Mutating a nanobody against the exodeoxyribonuclease 7 small subunit

The target is the small subunit of bacterial exodeoxyribonuclease 7: MPAKKLTFEKAVSRLEEIAEKLESGELPLEESLKIFKEGIELSRWCSQVLNQTESDIKKLVKLEGKKFKLEALDLEAEDEA

The starting nanobody, numbered sequentially along its chain: QVQLVESGGGLVQAGGSLRLSCAVSGRTISVFAGGWFRQAPGKEREFVATIGWISGPTLYADSVKGRFTISRDTAKNMVFLQMNSLKIEDTALYYCAVDGNVGGPFGTKESSYQYWGQGTQVTVSS

Predicted structure:
């Protein structure tokens, strides 16, 4: 059954589980390779989610900076008038 | 040789649904991710959706989120795109793409995908 929507927290939790299983050394080689590949996939998905979040935050900071600049200019113009 | 063949495109009224399929044929390859891109006339090709092959994590373009669902069948090496609540703006040539690199980038960029189909046309009318 495919999981519903994957969240960042669920992906991190699964990555922790994978790391623990690999560290234990109890899995056969084929199973170890399978979950290692899953770990790479999830790690890259997490990285993509983080990159998107960082980009969105930078866009918001840039927009707020432009908003503050425009408000400051409007106030200065009114004072001079 | 690896070949990707899209199907399921066509003409549909706004609000309607279509399901696109993409069959990956040729030699057995390790598929790492499957994706869909689209190109409207006069525009650059844009990302639509991607799915990781192993555990199935998905990412969607904001413009299709909640309306489109990507899925895959790893046994048959197929990728699907269920498109619901179609809008006129969804009119485009839809391309299937596959990332066949072990450990390659899992991403939303065209450069993440080495194999591409010829595209299937989706036309949404009012």
């Amino acid at each position: 059954m495919p999981a519903k929507k994957l969240t960042f927290e669920k992906a991190v939790s699964r990555l922790e589980e994978i790391a623990e299983k690999l560290e234990s050394g109890e899995l056969p080689l084929e199973e170890s390779l399978k979950i290692f590949k899953e770990g790479i996939e999830l790690s890259r998905w997490c990285s993509q989610v983080l990159n998107q979040t960082e980009s969105d935050i930078k866009k918001l900071v840039k927009l707020e900076g432009k908003k503050f600049k425009l408000e400051a200019l409007d106030l200065e113009a009114e004072d001079e008038a | 040789q690896v070949q990707l063949v899209e199907s399921g495109g066509g003409l549909v009224q706004a609000g309607g649904s279509l399901r696109l399929s993409c069959a990956v044929s040729g030699r057995t390859i390790s598929v790492f991710a499957g994706g869909w891109f689209r190109q409207a006339p006069g525009k650059e090709r844009e990302f639509v959706a991607t799915i990781g092959w192993i555990s199935g994590p998905t990412l969607y373009a904001d413009s299709v989120k909640g309306r489109f669902t990507i899925s895959r069948d790893t046994a048959k090496n197929m990728v699907f795109l269920q498109m619901n609540s179609l809008k006129i703006e969804d009119t485009a040539l839809y391309y299937c793409a596959v990332d066949g690199n072990v450990g390659g980038p899992f991403g939303t960029k065209e450069s993440s995908y080495q194999y591409w189909g010829q595209g299937t046309q989706v036309t949404v009318s009012s």

All structures and binding effects described here come from computation rather than measurement.

The first mutant, F32L/G107E, scores below the starting sequence. The nanobody's Phe32, in CDR1, only grazes the target's Glu41, and Gly107 in CDR3 has no stable contact. The mutant cannot be placed reliably on the target, so the contacts cannot say which mutation is responsible. The starting sequence remains the parent.

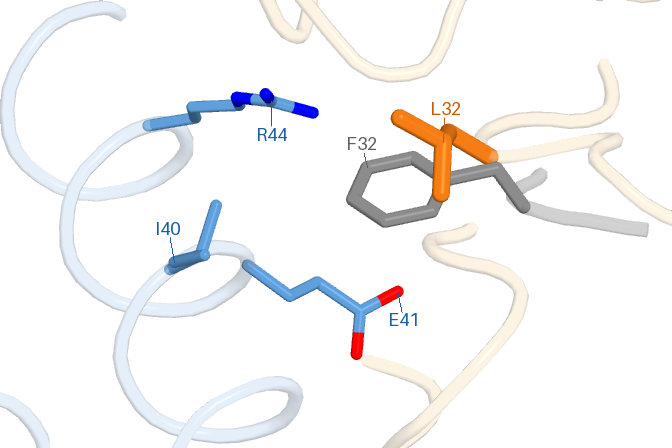
F32L beside the target's Ile40, Glu41 and Arg44, with the old side chain in gray, the new one in orange and target residues in blue. Each close-up shows one of several predicted models, with close polar atoms joined by dashes; the text goes by what most predictions agree on, which may be fewer bonds.

G56H is predicted to be deleterious and is dropped. Gly56 sits in CDR2, at the edge of the target's Glu41, and with histidine there no dependable binding pose emerges. Glycine takes little room and allows backbone angles that other residues resist, and the loop may need either property.

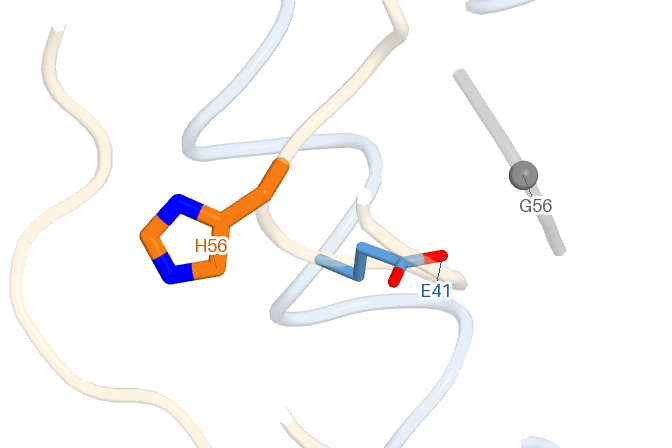
G56H near the target's Glu41, with the mutant laid onto the parent's pose.

G103A/G104A scores about level with the parent sequence. Both CDR3 glycines hydrogen bond to the target's Arg44 through their backbones. Ala103 keeps its bond, while Ala104 only brushes the arginine. The loop seems to tolerate the added methyl groups without profiting from them, and the glycines stay.

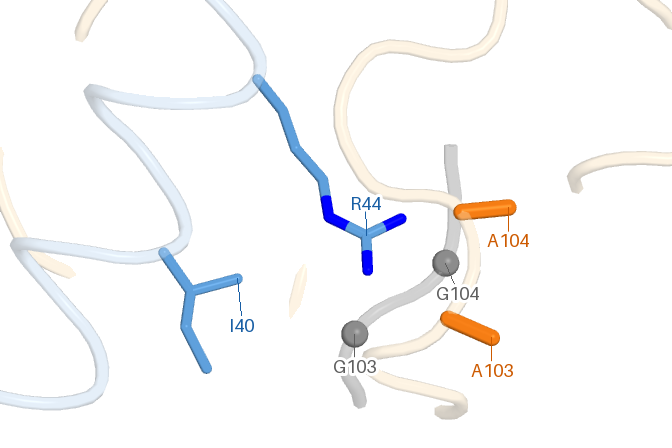
G103A/G104A with the target's Ile40 and Arg44.

The triple mutant I54H/T58A/G100V scores below the parent. In CDR2, Ile54 lies against the target's Lys37, Glu38 and Glu41 and makes a backbone hydrogen bond to Glu41, while the backbone of Thr58 bonds to the target's Trp45. Gly100 in CDR3 has no lasting contact. The mutant's placement is too uncertain to single out a cause, and none of the mutations is kept.

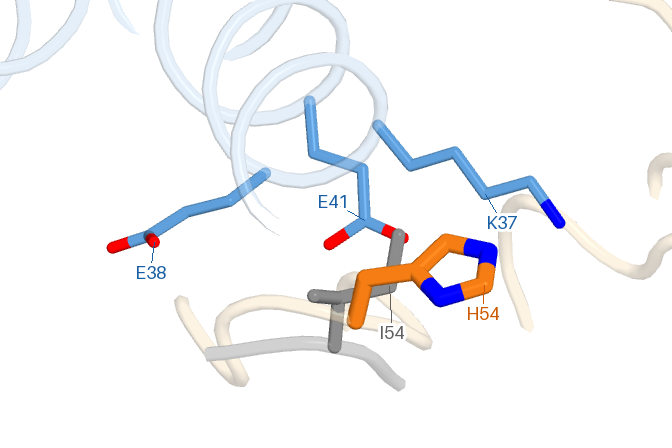
I54H with the target's Lys37, Glu38 and Glu41.

F32I is predicted to be neutral. Isoleucine makes the same glancing contact with the target's Glu41 as phenylalanine, which suggests that the aromatic ring contributes little in this design. The parent keeps Phe32.

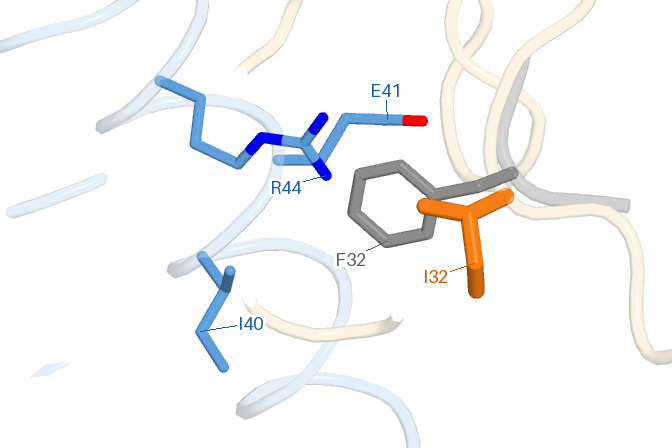
F32I near the target's Ile40, Glu41 and Arg44.

F32Y/D99E scores above the parent sequence and takes its place. Asp99 in CDR3 has no consistent contact, but glutamate, one methylene longer, forms a salt bridge with the target's Arg44. Tyr32 lightly touches both Glu41 and Arg44. The nanobody's Val102 also comes to rest against that arginine, and the backbone of Pro105 hydrogen bonds to it. Extra reach for the negative charge is an appealing explanation, although this mutant does not separate the two mutations.

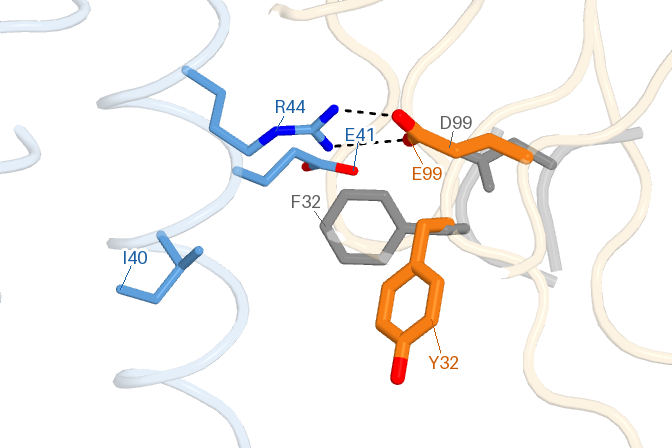
F32Y/D99E with the target's Ile40, Glu41 and Arg44.

E99Y/F106L is predicted to be strongly deleterious. It removes the charge that pairs with the target's Arg44 and also shrinks Phe106, a CDR3 residue now nestled against the target's Arg44, Trp45 and Gln48. Leucine is hydrophobic but has no flat ring to lay against such side chains. Either loss could explain why no convincing pose is found, and the parent is unchanged.

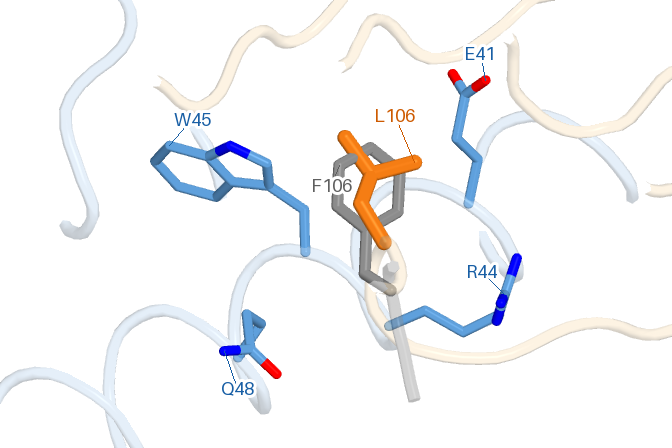
F106L laid onto the parent's pose, with the target's Glu41, Arg44, Trp45 and Gln48.

With Y32T/I54Q, the predicted effect is neutral. Thr32 skims the target's Glu41 and Arg44 as tyrosine does. Gln54 still lies against Lys37 and Glu38 and keeps the backbone bond to Glu41, though it loses isoleucine's packing there. A polar side chain seems acceptable on this charged patch, and Tyr32 looks dispensable, which hints that Glu99 drove the earlier gain. Neither mutation is carried forward.

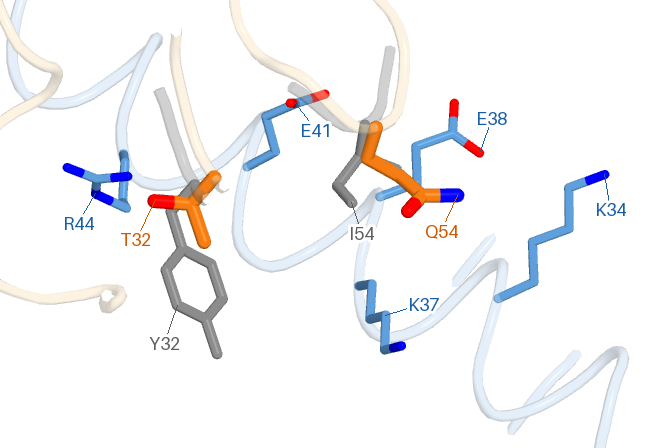
Y32T/I54Q with the target's Lys34, Lys37, Glu38, Glu41 and Arg44.

P57S/F106Y/T108S scores far below the parent and is discarded. Each mutation looks modest, but each alters a contact: Pro57 in CDR2 rests on the target's Glu41 and Trp45, Phe106 on Arg44, Trp45 and Gln48, and Thr108 in CDR3 on Gln48. Making all of them more polar may weaken the packing along this helix. With no trustworthy pose, the blame cannot be divided.

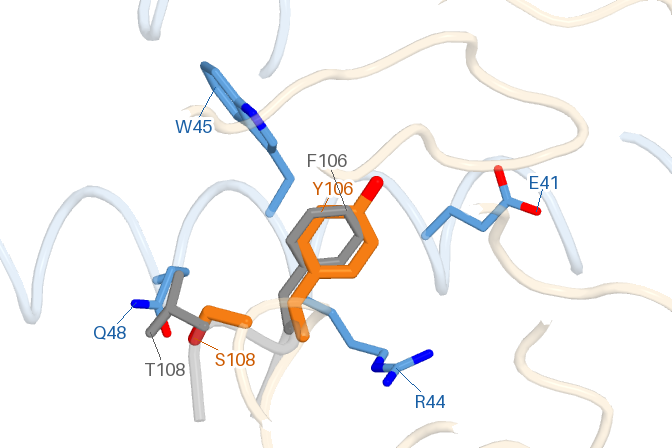
F106Y/T108S with the target's Glu41, Arg44, Trp45 and Gln48.

A33L is predicted to be beneficial and joins the parent sequence. Ala33 in CDR1 makes no steady contact, whereas leucine just reaches the target's Arg44. The carbon stretch of an arginine side chain is a reasonable partner for leucine, but so light a contact may not be the whole explanation. Leucine could also help support the nanobody's own loops.

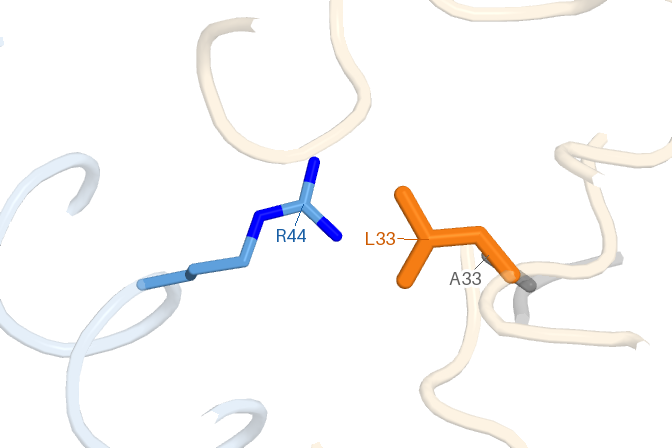
A33L next to the target's Arg44.

I54Y/P105Q/F106D falls far below the parent. Position 54 gains a bulky ring beside the target's Lys37, Glu38 and Glu41. CDR3 loses Pro105, whose backbone bonds to Arg44, and trades the ring of Phe106 for a small charged group. Aspartate might seem to suit the nearby arginine, but it cannot cover Trp45 as phenylalanine does. The mutant has no reliable pose and is set aside, with the cause unresolved.

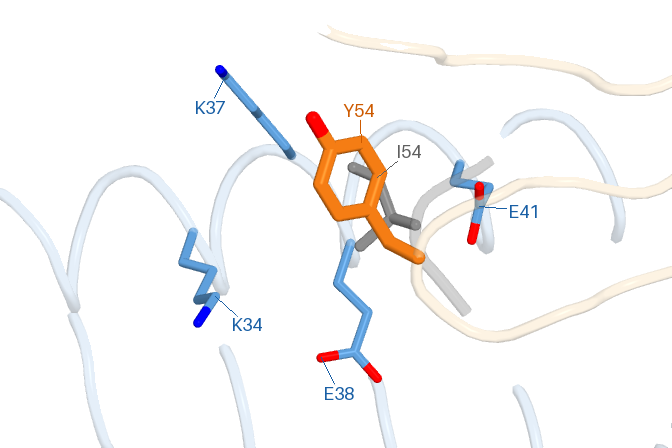
I54Y with the target's Lys34, Lys37, Glu38 and Glu41.

V102P scores above the parent and is carried forward. Val102 in CDR3 leans on the target's Arg44, and proline touches it less, so the contacts do not explain the gain. Proline restricts the backbone, and it may favor a loop shape that presents the neighboring residues to the arginine.

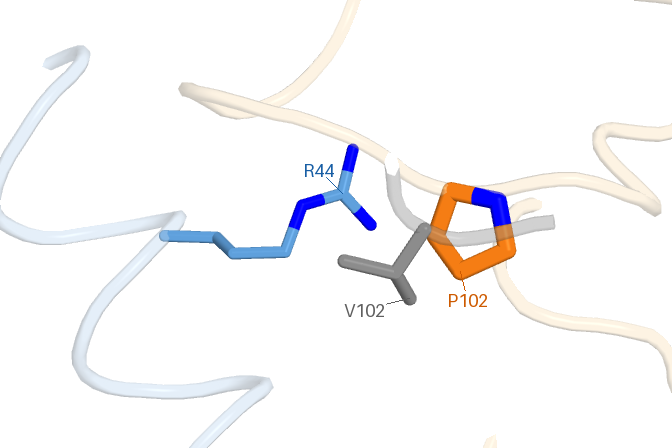
V102P next to the target's Arg44.

P57A is predicted to be deleterious, so the parent keeps its proline. Alanine holds on to the target's Trp45 but loses Glu41. Nearby, the nanobody's Ser55 shifts its packing from Glu38 to Glu41 and Leu42, and Ile54 picks up Lys34. In CDR3, Pro105 loses the target's Ser47, and Phe106 loses a backbone-to-backbone hydrogen bond with Arg44. A small change in CDR2 thus appears to shift the fit of both loops.

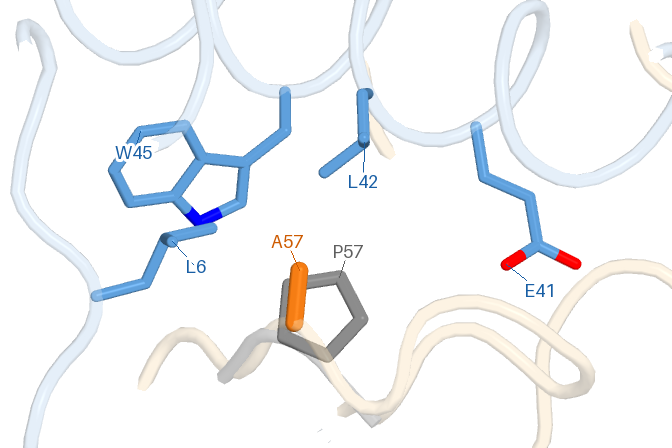
P57A with the target's Leu6, Glu41, Leu42 and Trp45.

I54H on its own scores far below the parent sequence and is not kept. Histidine preserves isoleucine's contacts with the target's Lys37, Glu38 and Glu41. CDR1 even gains some, with Ser30 hydrogen bonding to Lys37 and Tyr32 settling against Lys37 and Ile40. However, Pro57 loses the target's Glu41, and Pro105 loses Ser47 and Gln48. One reading is that the nanobody tilts toward Lys37 in a way these prolines accommodate poorly.

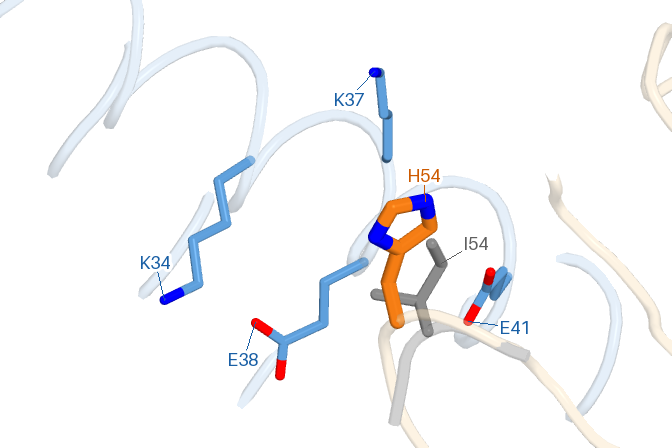
I54H with the target's Lys34, Lys37, Glu38 and Glu41.

For Y32F/G56L, the prediction is strongly deleterious, and the parent stands. Tyr32 has only light contacts with the target's Glu41 and Arg44, and Gly56 with Glu41, yet the mutant finds no credible pose. Position 32 has tolerated several side chains, while histidine alone at 56 scored below its parent, so losing the glycine is the likelier cause.

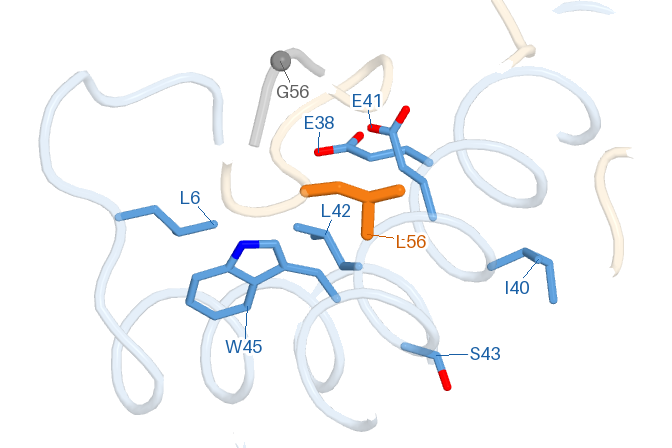
G56L laid onto the parent's pose, with target residues including Glu38, Glu41, Leu42 and Trp45.

P57I also scores far below the parent and is dropped. Proline fits against the target's Glu41 and Trp45, but with isoleucine the complex cannot be modelled with confidence. Alanine at least retained a pose, which suggests that a larger, branched side chain is too much for this site or distorts the loop.

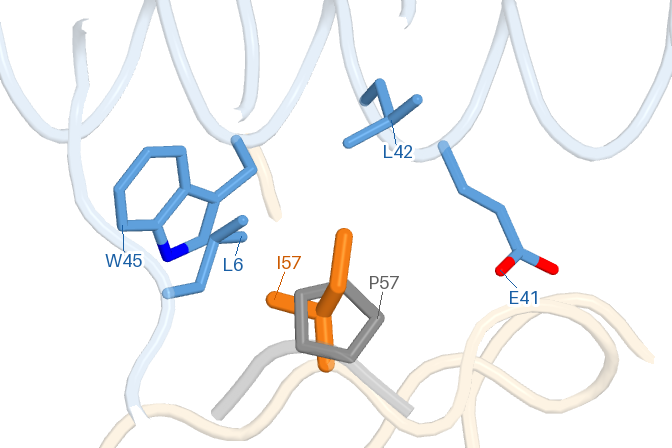
P57I with the target's Leu6, Glu41, Leu42 and Trp45.

I54H/P57A/P105G is predicted to be beneficial and becomes the parent sequence. His54 retains the contacts with the target's Lys37, Glu38 and Glu41, and Ala57 rests on Trp45. Gly105 keeps the backbone bond to Arg44 while giving up proline's packing against Ser47 and Gln48. As with I54H alone, Ser30 bonds to Lys37 and Tyr32 meets Lys37 and Ile40. In exchange, Ser55 leaves Glu38, and Gly104 and Phe106 lose backbone bonds to Arg44.

I54H and P57A each score below the same parent alone, so their effects depend on context. Perhaps replacing both prolines lets the loops adapt to the fit that histidine favors. P105G is never tested alone, nor the other two as a pair, so the credit belongs to the combination.

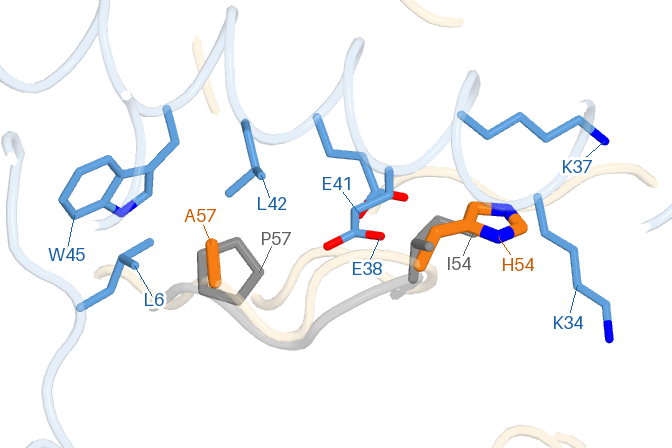
I54H/P57A with target residues including Lys37, Glu38, Glu41 and Trp45.

The best design overall carries F32Y/A33L/I54H/P57A/D99E/V102P/P105G. It scores far above the starting nanobody, and its predicted interface is moderately confident. Its sequence is: QVQLVESGGGLVQAGGSLRLSCAVSGRTISVYLGGWFRQAPGKEREFVATIGWHSGATLYADSVKGRFTISRDTAKNMVFLQMNSLKIEDTALYYCAVEGNPGGGFGTKESSYQYWGQGTQVTVSS

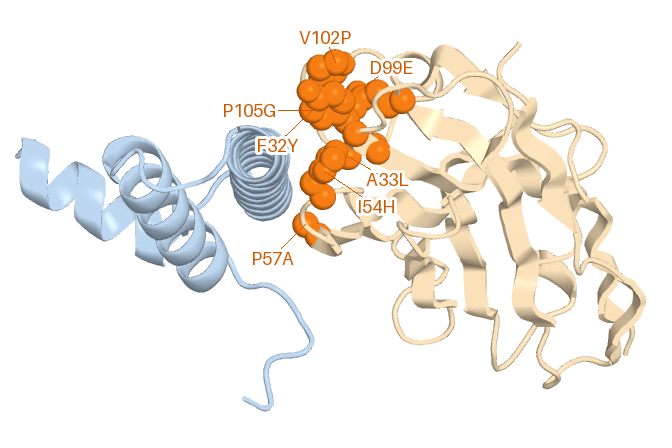
The whole final complex, with the target in pale blue, the nanobody in pale orange and side chains that differ from the start as orange spheres.

The predictions favor a binder that covers the target's helical face from Lys37 to Gln48, centered on Glu41, Arg44 and Trp45. Glu41 takes hydrogen bonds from the nanobody's backbone at Trp53, His54 and Ser55, and from the serine side chain. Arg44 is best served by an acid long enough to reach it at 99, a leucine at 33 and backbone bonds from 103 and 105, with proline preferred over valine at 102. Trp45 is covered by Ala57, Leu59 and Phe106, the last two extending to Gln48, and bonds to the backbone of Thr58. At the other end, Ser30 and the ring of Tyr32 engage Lys37, although position 32 is fairly permissive in the earlier designs.

The predictions argue against bulk at 56, where glycine is favored, and against a large branched residue at 57. Phenylalanine is the safest choice at 106, since every mutant replacing it scores far lower, though always with other mutations present. Histidine at 54 and alanine at 57 are best avoided singly in a design that keeps Pro105; they are favored here only together, alongside glycine at 105.